The target is a bacterial glutaredoxin family protein.

Target sequence: MRIRLPRRKPPRPEADPAAGPALTLYRRNGCSLCDQAELVIAPLAARLGFRIERIDIESDDGLLKRYMFEIPVVAYAGRDLLAWPFSEARLEDALHSAIASG

Starting nanobody, numbered sequentially along the chain: QVQLVESGGGLVQAGGSLRLSCAASGSIPTFLAMGWYRQAPGKQRELVAVINIYGMEIYADSVEGRSTISSDNAKNTVYLQLSSLKPEDTAVYYCNAFTADLEVGGTPEDYWGQGTQVTVSS

Structure prediction before any mutation:
């Protein structure tokens, strides 16, 4: 799946393959709620310079057990932040709080 | 209650194009996004495209470069244009619409149409 922002070309973030902060999105394929969450997460991630690590919970029995009834879930640094639904503002606030706690 | 009604499906030759429409009727809430999913026999349902009220779009890799989603928010209608059709595009296409209160994080509401068959012959 590839996310396309409106016609305006955003600046490409500098490549940061070895480092840089990541948001983790626990999801599965064919999940409409997951796709809706992507539309909120992507602009925030691009604006803050975060990459999005998408994890298919069907790839692992432990993830499936933990997340099957909770997806989509956004996490940072190994900790769950929010379950869908959420606004961009709510996600940004949760992320800032998690960074400050860390 | 809300009903989503798809139209525009049918039999199409490979290399051809089609335009699907989905209109909401009934007691229509404010939708935050609408989109299209499809399911071929023996396969899981997959994303085709989604558009939100701000004009942001998501497309599946399988239709990238040959699909366009658009909306008429005043009519609560979403459209999908598919071109360069291939036999692997054969599926039932489902309209989807979404509403939620994103500020309080309540239970999201997901609405689905009954589906329209698209069959692409070679």
């Amino acid at each position: 799946m590839r996310i396309r922002l409106p016609r305006r070309k955003p600046p490409r973030p500098e490549a940061d393959p070895a480092a840089g902060p990541a948001l983790t999105l626990y999801r599965r394929n064919g999940c409409s709620l997951c796709d809706q969450a992507e539309l909120v997460i992507a602009p925030l991630a691009a604006r803050l310079g975060f990459r999005i690590e998408r994890i298919d919970i069907e790839s692992d029995d432990g993830l499936l057990k933990r997340y099957m009834f909770e997806i989509p879930v956004v996490a940072y640094a190994g900790r769950d932040l929010l379950a869908w639904p959420f606004s961009e503002a709510r996600l940004e606030d949760a992320l800032h709080s998690a960074i400050a706690s860390g | 209650q809300v009903q989503l009604v798809e139209s525009g499906g049918g039999l199409v030759q490979a290399g051809g194009s089609l335009r699907l429409s989905c209109a909401a009727s009934g007691s229509i809430p404010t939708f935050l996004a609408m989109g299209w999913y499809r399911q071929a026999p023996g396969k899981q349902r997959e994303l085709v495209a989604v558009i939100n009220i701000y004009g942001m779009e998501i497309y599946a890799d399988s239709v990238e470069g040959r699909s366009t989603i658009s909306s008429d928010n005043a009519k609560n209608t979403v459209y999908l244009q598919l071109s360069s059709l291939k036999p692997e595009d054969t599926a039932v296409y489902y309209c989807n619409a979404f509403t939620a209160d994103l500020e309080v994080g309540g239970t999201p509401e997901d609405y689905w149409g009954q589906g329209t068959q698209v069959t692409v012959s070679s």

Nothing here was tested at the bench, so all structures and all effects on binding are computed predictions.

The first design combined I58→F in the binder's CDR2 with F98→K in CDR3, and it ranked far lower than the start. I58 had rested against the target's M1 and L39, and F98 against its L33, Q36 and W84. The variant could not be placed reliably on the target. Burying a lysine charge in that largely hydrophobic patch was a plausible cause, though the bulkier ring at 58 could also have contributed.

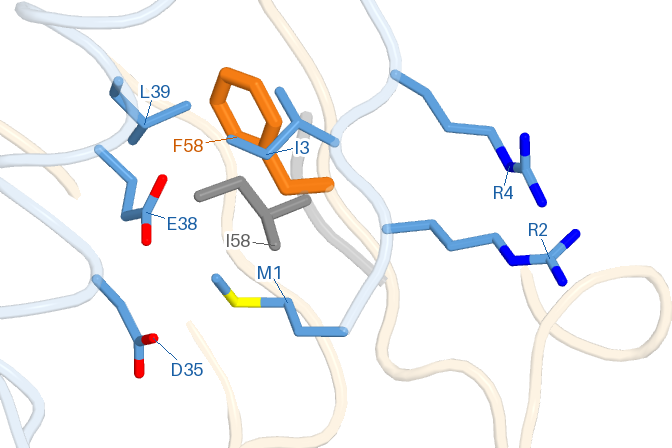
I58→F laid onto the earlier pose near target M1, D35 and L39, with the old side chain gray, the new one orange and target residues blue. Each close-up shows one of several predicted models, with close polar atoms joined by dashes; the text follows the consensus of the predictions, so the two can differ.

With Y59→R in CDR2 and D101→F in CDR3, the design scored far below the start. Y59 had formed a backbone hydrogen bond with the target's R2 and lain against its R4, while D101 only grazed target P85. No dependable pose emerged. An arginine beside two target arginines may have been repelled, but its effect could not be separated from that of the new phenylalanine.

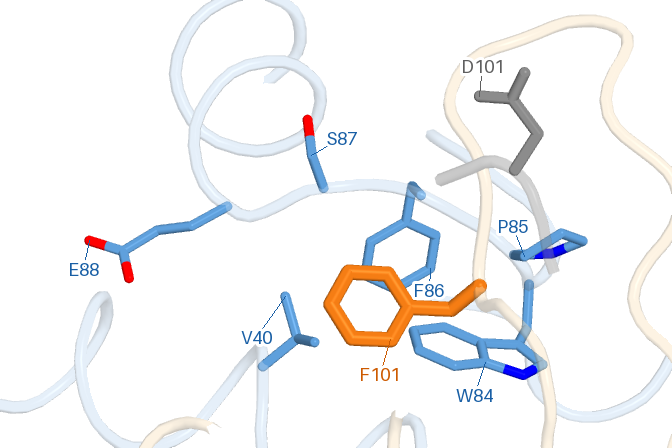
D101→F overlaid on the earlier pose, near target W84, P85 and F86.

Next came Y59→F and, in CDR3, D110→E, and the modelled interface improved. F59 kept the backbone bond to target R2 and the contact with R4, so neither needed the tyrosine hydroxyl. E110, like the aspartate, hydrogen-bonded to target S32 and touched L33. Its extra reach may have eased that bond, but the unchanged contacts did not explain the gain. This became the current lead.

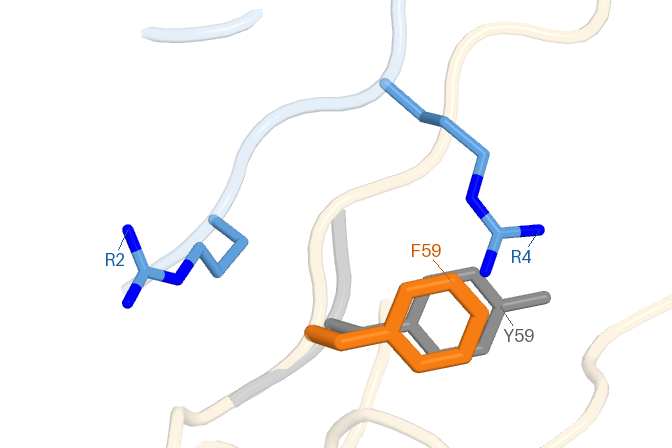
Y59→F beside the target's R2 and R4.

Pairing I58→F with the reversion F59→Y gave a design that ranked far lower than the current lead. I58 had been nestled among target M1, I3, D35 and L39, with F59 alongside R2 and R4, and the binder now had no reliable placement. Since tyrosine at 59 had been tolerated in the start, the likelier culprit was F58, perhaps too large and rigid for that space.

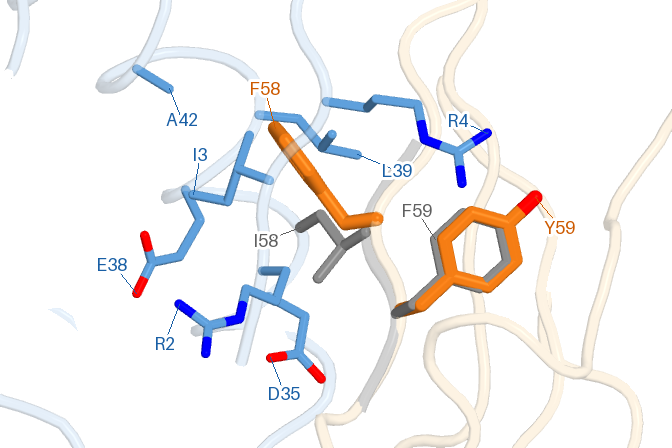
I58→F and F59→Y laid onto the earlier pose, near target R2, R4, D35 and L39.

N52→W in CDR2 together with E103→K in CDR3 made the modelled interface deteriorate sharply. N52 had sat against target L39, and E103 had hydrogen-bonded to target S87. The variant's position was too uncertain to assign new contacts. Tryptophan may have crowded the helix carrying L39, and the charge reversal may have been unwelcome near the target's R90.

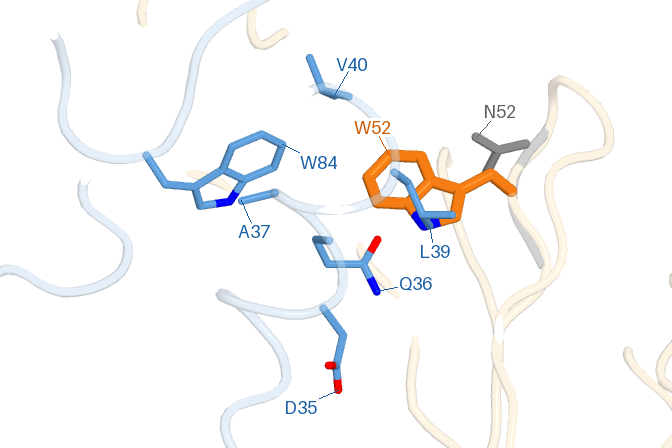
N52→W superimposed on the earlier pose, near target Q36, L39 and W84.

A design carrying A33→G in CDR1 and F98→L, G106→S and E110→L in CDR3 scored far below the current lead. The binder moved to a different site. L98 met target K65 instead of L33, Q36 and W84, and L110 lay against the target's D61, L64 and K65. Light contacts from position 33 to target Q36 and L39, and from 106 to P85, disappeared too. Leucine cannot make E110's hydrogen bond to target S32, which may have helped dislodge the binder.

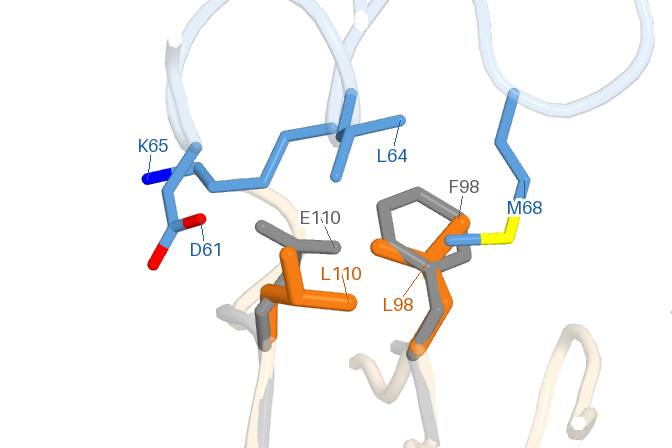
E110→L and F98→L, with the old binder laid onto the new pose near target D61, L64 and K65.

Two CDR2 mutations, I51→E and E57→W, produced a design that ranked higher. E57 had made a backbone hydrogen bond and a salt bridge with target R4, whereas W57 only brushed target P6 and L39. Position 51, previously clear of the target, now just reached L39. As the pose shifted, binder V50 gained contact with L39, while binder L47, F59 and D61 lost interactions with target M1 and R2. These contacts offered no clear reason for the gain, but suggested that the original grip on the target's N-terminus was dispensable. Both mutations passed into the current lead.

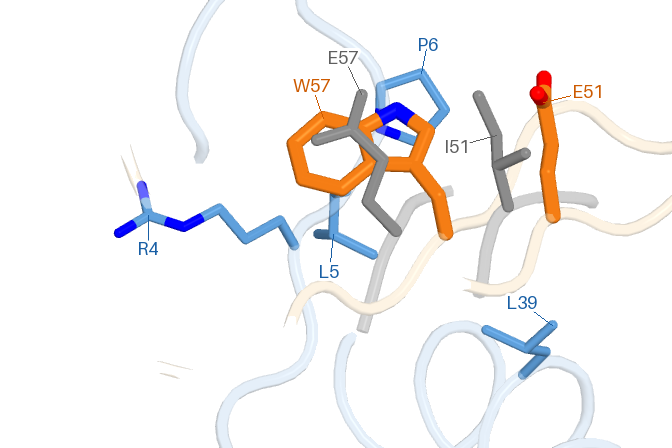
E57→W and I51→E near the target's R4, P6 and L39.

The modelled interface improved with W57→L, I58→L and F59→Y in CDR2 plus F98→I in CDR3. L57 lay against target R2 and made a backbone hydrogen bond with I3, a closer engagement than tryptophan's. L58 traded target L39 for L5 and D35, and Y59 lightly touched R2. I98 retained the ring's contacts with target L33, Q36 and W84 and added S32.

The pose shifted again, bringing binder L32, A33 and Y37 against target W84, Q36 and G30, respectively. Binder V50 left L39, and hydrogen bonds from binder N96 to target Q36 and from binder L102 to target R90 were lost. Smaller aliphatic side chains may have let the surfaces settle together, though no single mutation could be credited. All four were carried forward in the current lead.

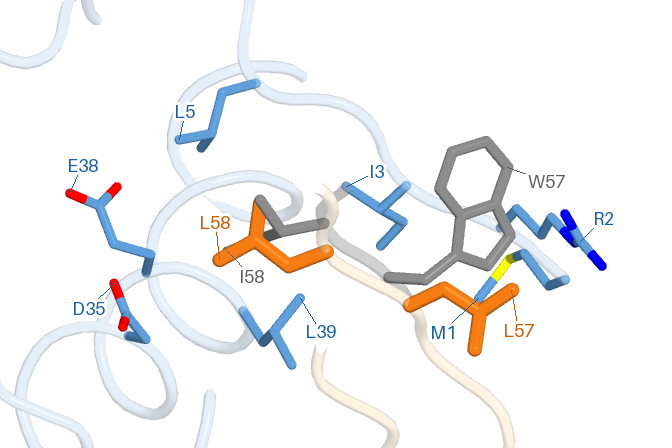
I58→L and W57→L beside target R2, I3, L5 and D35.

N52→V and L57→Y in CDR2, combined with N96→I and E110→F in CDR3, ranked far lower. N52 had touched target L39, L57 had paired with the target's N-terminal strand, and both N96 and E110 had hydrogen-bonded to target S32. No trustworthy pose was found. Replacing both polar partners of that serine with hydrophobic residues was one likely cost.

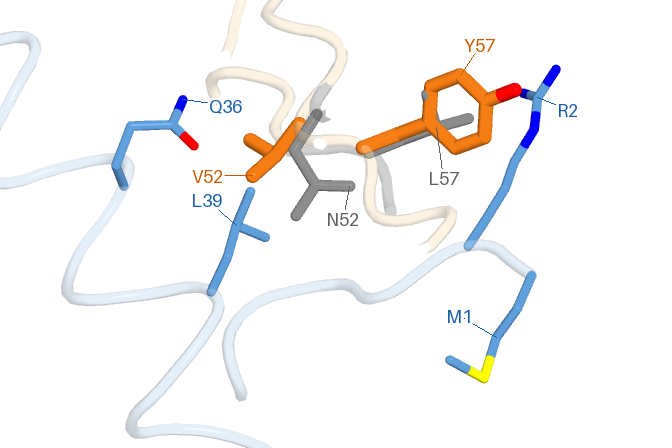
L57→Y and N52→V laid onto the earlier pose, near target R2, Q36 and L39.

The CDR3 pair E103→L and V104→R scored well below the current lead. E103 had skimmed target S87 and R90, and V104 had skimmed R90, but neither replacement stayed in touch with the target. Binder L32 and I98 also left target W84, and binder E64 lost contact with target R4. Removing an acid and adding a base near R90 may have pushed the loop away.

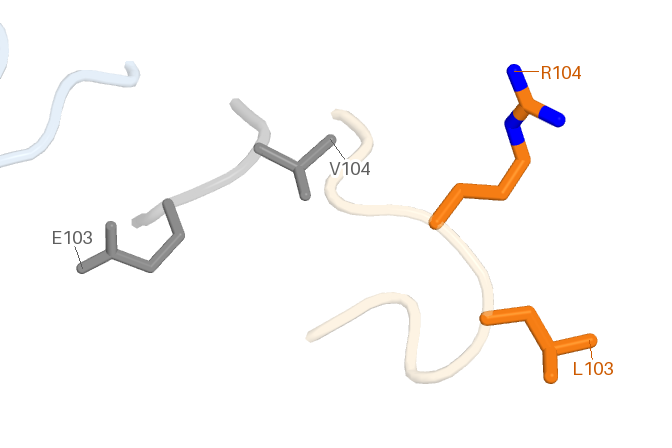
E103→L and V104→R, with the old binder laid onto the new pose and no target residue close enough to draw.

After L102→F and G105→A, also in CDR3, the modelled interface deteriorated greatly. L102 had run along target W84, P85, F86 and S87, with a backbone hydrogen bond to S87, and G105 had lightly touched P85 and R90. Neither new residue held any contact, and the bond from binder N96 to target S32 went as well. Either the ring fitted poorly or the loop needed glycine's backbone freedom.

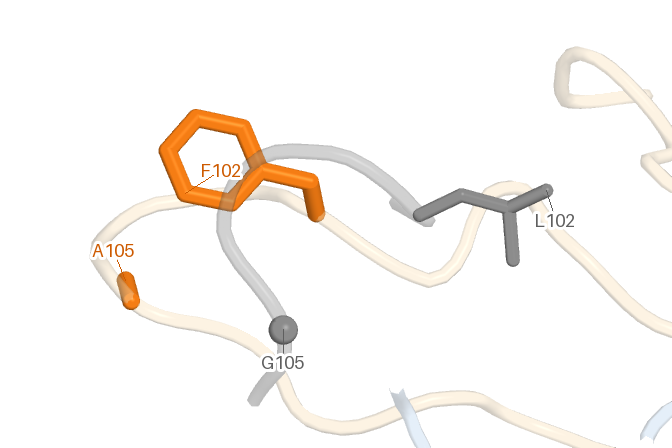
L102→F and G105→A, with the old binder laid onto the new pose and no target residue within drawing range.

N52→D with G105→T ranked much lower than the current lead. D52 still touched target L39, and T105 grazed R90 but no longer P85. Binder E103 gained a hydrogen bond to target S87, yet binder I98 and A100 left W84, N96 lost its bond to S32, and framework R45 came close to the like-charged target R28. A charge against leucine or a stiffer CDR3 could each have unsettled the fit.

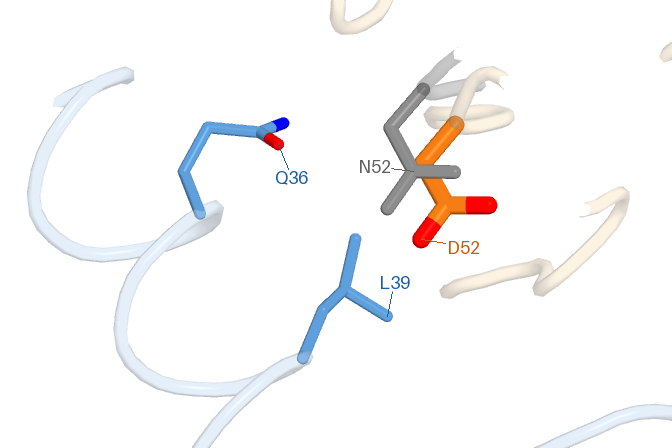
N52→D next to the target's Q36 and L39.

Introducing I53→R in CDR2 and I98→Y in CDR3 left the design far below the current lead. I53 had made no lasting contact, whereas I98 had sat among target S32, L33, Q36 and W84. The variant's binding mode was unresolved. Phenylalanine had fitted at 98 earlier, so a ring alone was an incomplete explanation. The hydroxyl, the shifted pose or the added arginine may have mattered.

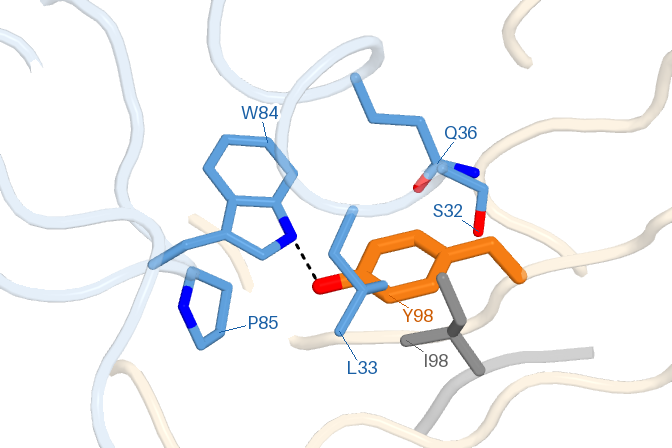
I98→Y among target S32, L33, Q36 and W84.

When G105→F and G106→A replaced the adjacent CDR3 glycines, the modelled interface deteriorated markedly. F105 lost the glycine's slight contact with target P85 and R90, while A106 still brushed P85. Binder I98 came off target W84, A100 came off P85, and N96 no longer bonded to S32. Losses so far from the mutations suggested that the glycines helped shape the whole loop.

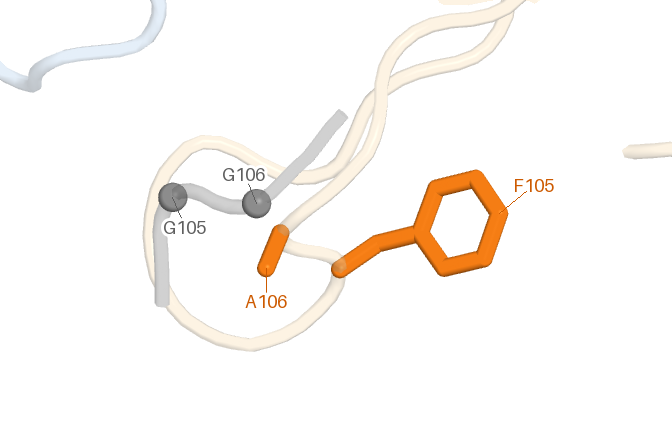
G105→F and G106→A, with the old binder laid onto the new pose and no target residue near enough to show.

The combination of L57→G, I98→T, L102→P and G105→L ranked far lower. G57 lost the backbone bond to target I3 and only grazed R4 and L39. T98 hydrogen-bonded to target Q36 but gave up S32, L33 and W84. P102 kept target F86 and S87 and gained a backbone bond to R90, which L105 also touched, but it left W84 and P85. Other contacts were reshuffled, including the loss of binder Q44's bond to target E58. The new interactions apparently did not make up for the lost hydrophobic cover on W84.

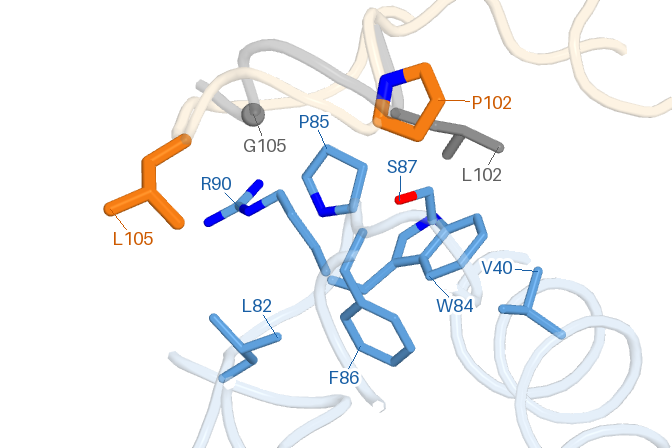
L102→P and G105→L near target W84, F86, S87 and R90.

With L57→M and Y59→N in CDR2, the design ranked about level with the current lead, which was retained. M57 preserved leucine's contact with target R2 and its backbone bond to I3, as might be expected of a similar-sized nonpolar residue. N59 exchanged a faint touch on R2 for a hydrogen bond to target R4, while binder R45 moved near target R28, a potentially repulsive pairing. Position 59 did not appear to need an aromatic ring.

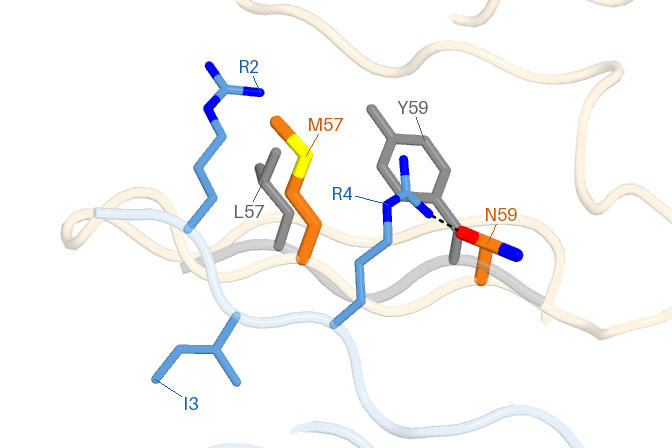
L57→M and Y59→N alongside target R2, I3 and R4.

G55→L in CDR2 and P108→I in CDR3 scored far below the current lead. Position 55 stayed clear of the target, and I108 touched the same target residues as the proline: L33, W84 and P85. However, binder I98 and A100 lost W84, and binder E64 lost contact with target R4. The cause was probably indirect, since glycine and proline both influence loop shape.

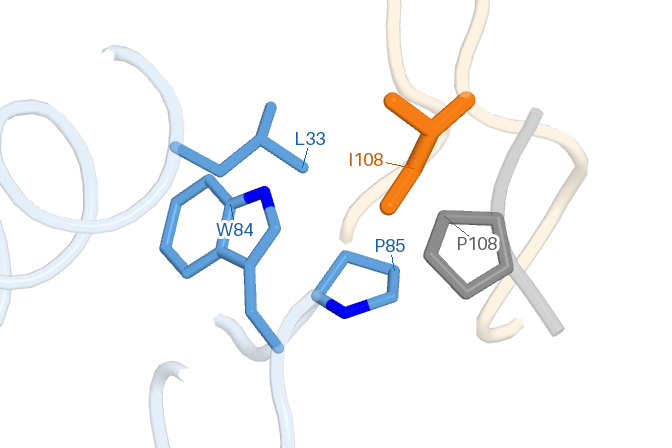
P108→I against target L33, W84 and P85.

L32→W in CDR1, N52→L and Y59→F in CDR2, and L102→I in CDR3 together made the modelled interface deteriorate severely. L32 and L102 had both contacted target W84, N52 had met L39, and Y59 had brushed R2. The variant could not be positioned with any certainty. Phenylalanine at 59 had been accepted before, so crowding around W84 or the loss of N52 seemed more likely causes.

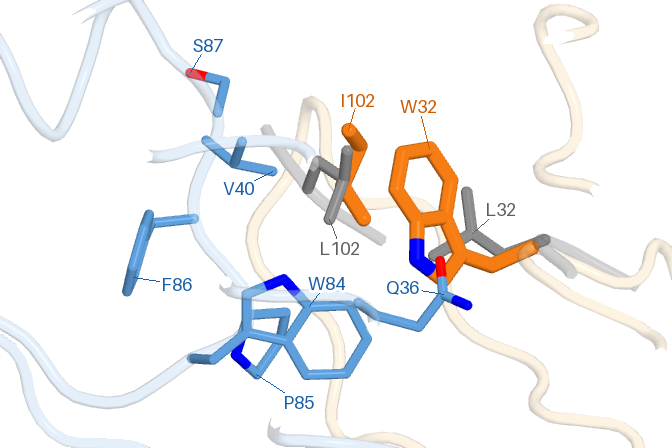
L102→I and L32→W laid onto the earlier pose, near target W84, P85, F86 and S87.

The best design overall was the one made with W57→L, I58→L, F59→Y and F98→I. It ranked far higher than the start and had a confidently predicted interface. Its net mutations were I51→E, E57→L, I58→L, F98→I and D110→E.

Final sequence: QVQLVESGGGLVQAGGSLRLSCAASGSIPTFLAMGWYRQAPGKQRELVAVENIYGMLLYADSVEGRSTISSDNAKNTVYLQLSSLKPEDTAVYYCNAITADLEVGGTPEEYWGQGTQVTVSS

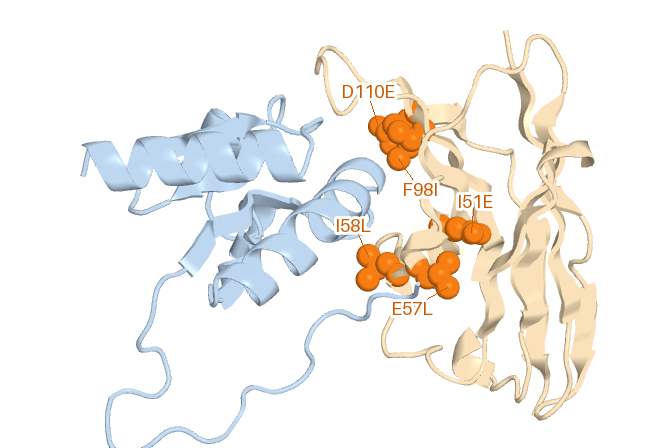
The whole final complex, with the target pale blue, the binder pale orange and side chains that differ from the start as orange spheres.

Taken together, the predictions favored hydrophobic cover for the target's L33, W84 and P85, supplied by binder L32, I98, A100, L102 and P108, with L102 also bonding through its backbone to target S87. The neighboring target residues S32 and D35 called for hydrogen-bonding partners: binder N96 and E110 for the serine, and framework Y37 for the aspartate. Framework Q44 and R45 added bonds to target N29, E58 and G30.

On the CDR2 side, the models favored leucine or methionine at 57, paired with the backbone of target I3, and an aliphatic residue at 58. Binder N52 and M56 covered target L39, and binder E64 offered an opposite charge to target R4 and R7. Position 59 accepted tyrosine, phenylalanine or asparagine.

The predictions argued against phenylalanine at 58, charged or polar residues at 98, hydrophobic replacements for the partners of target S32, and added positive charge near the target's arginines. They also favored keeping binder N52, L102, P108 and the CDR3 glycines. Because every mutation arrived with at least one other, these were patterns across designs rather than isolated effects.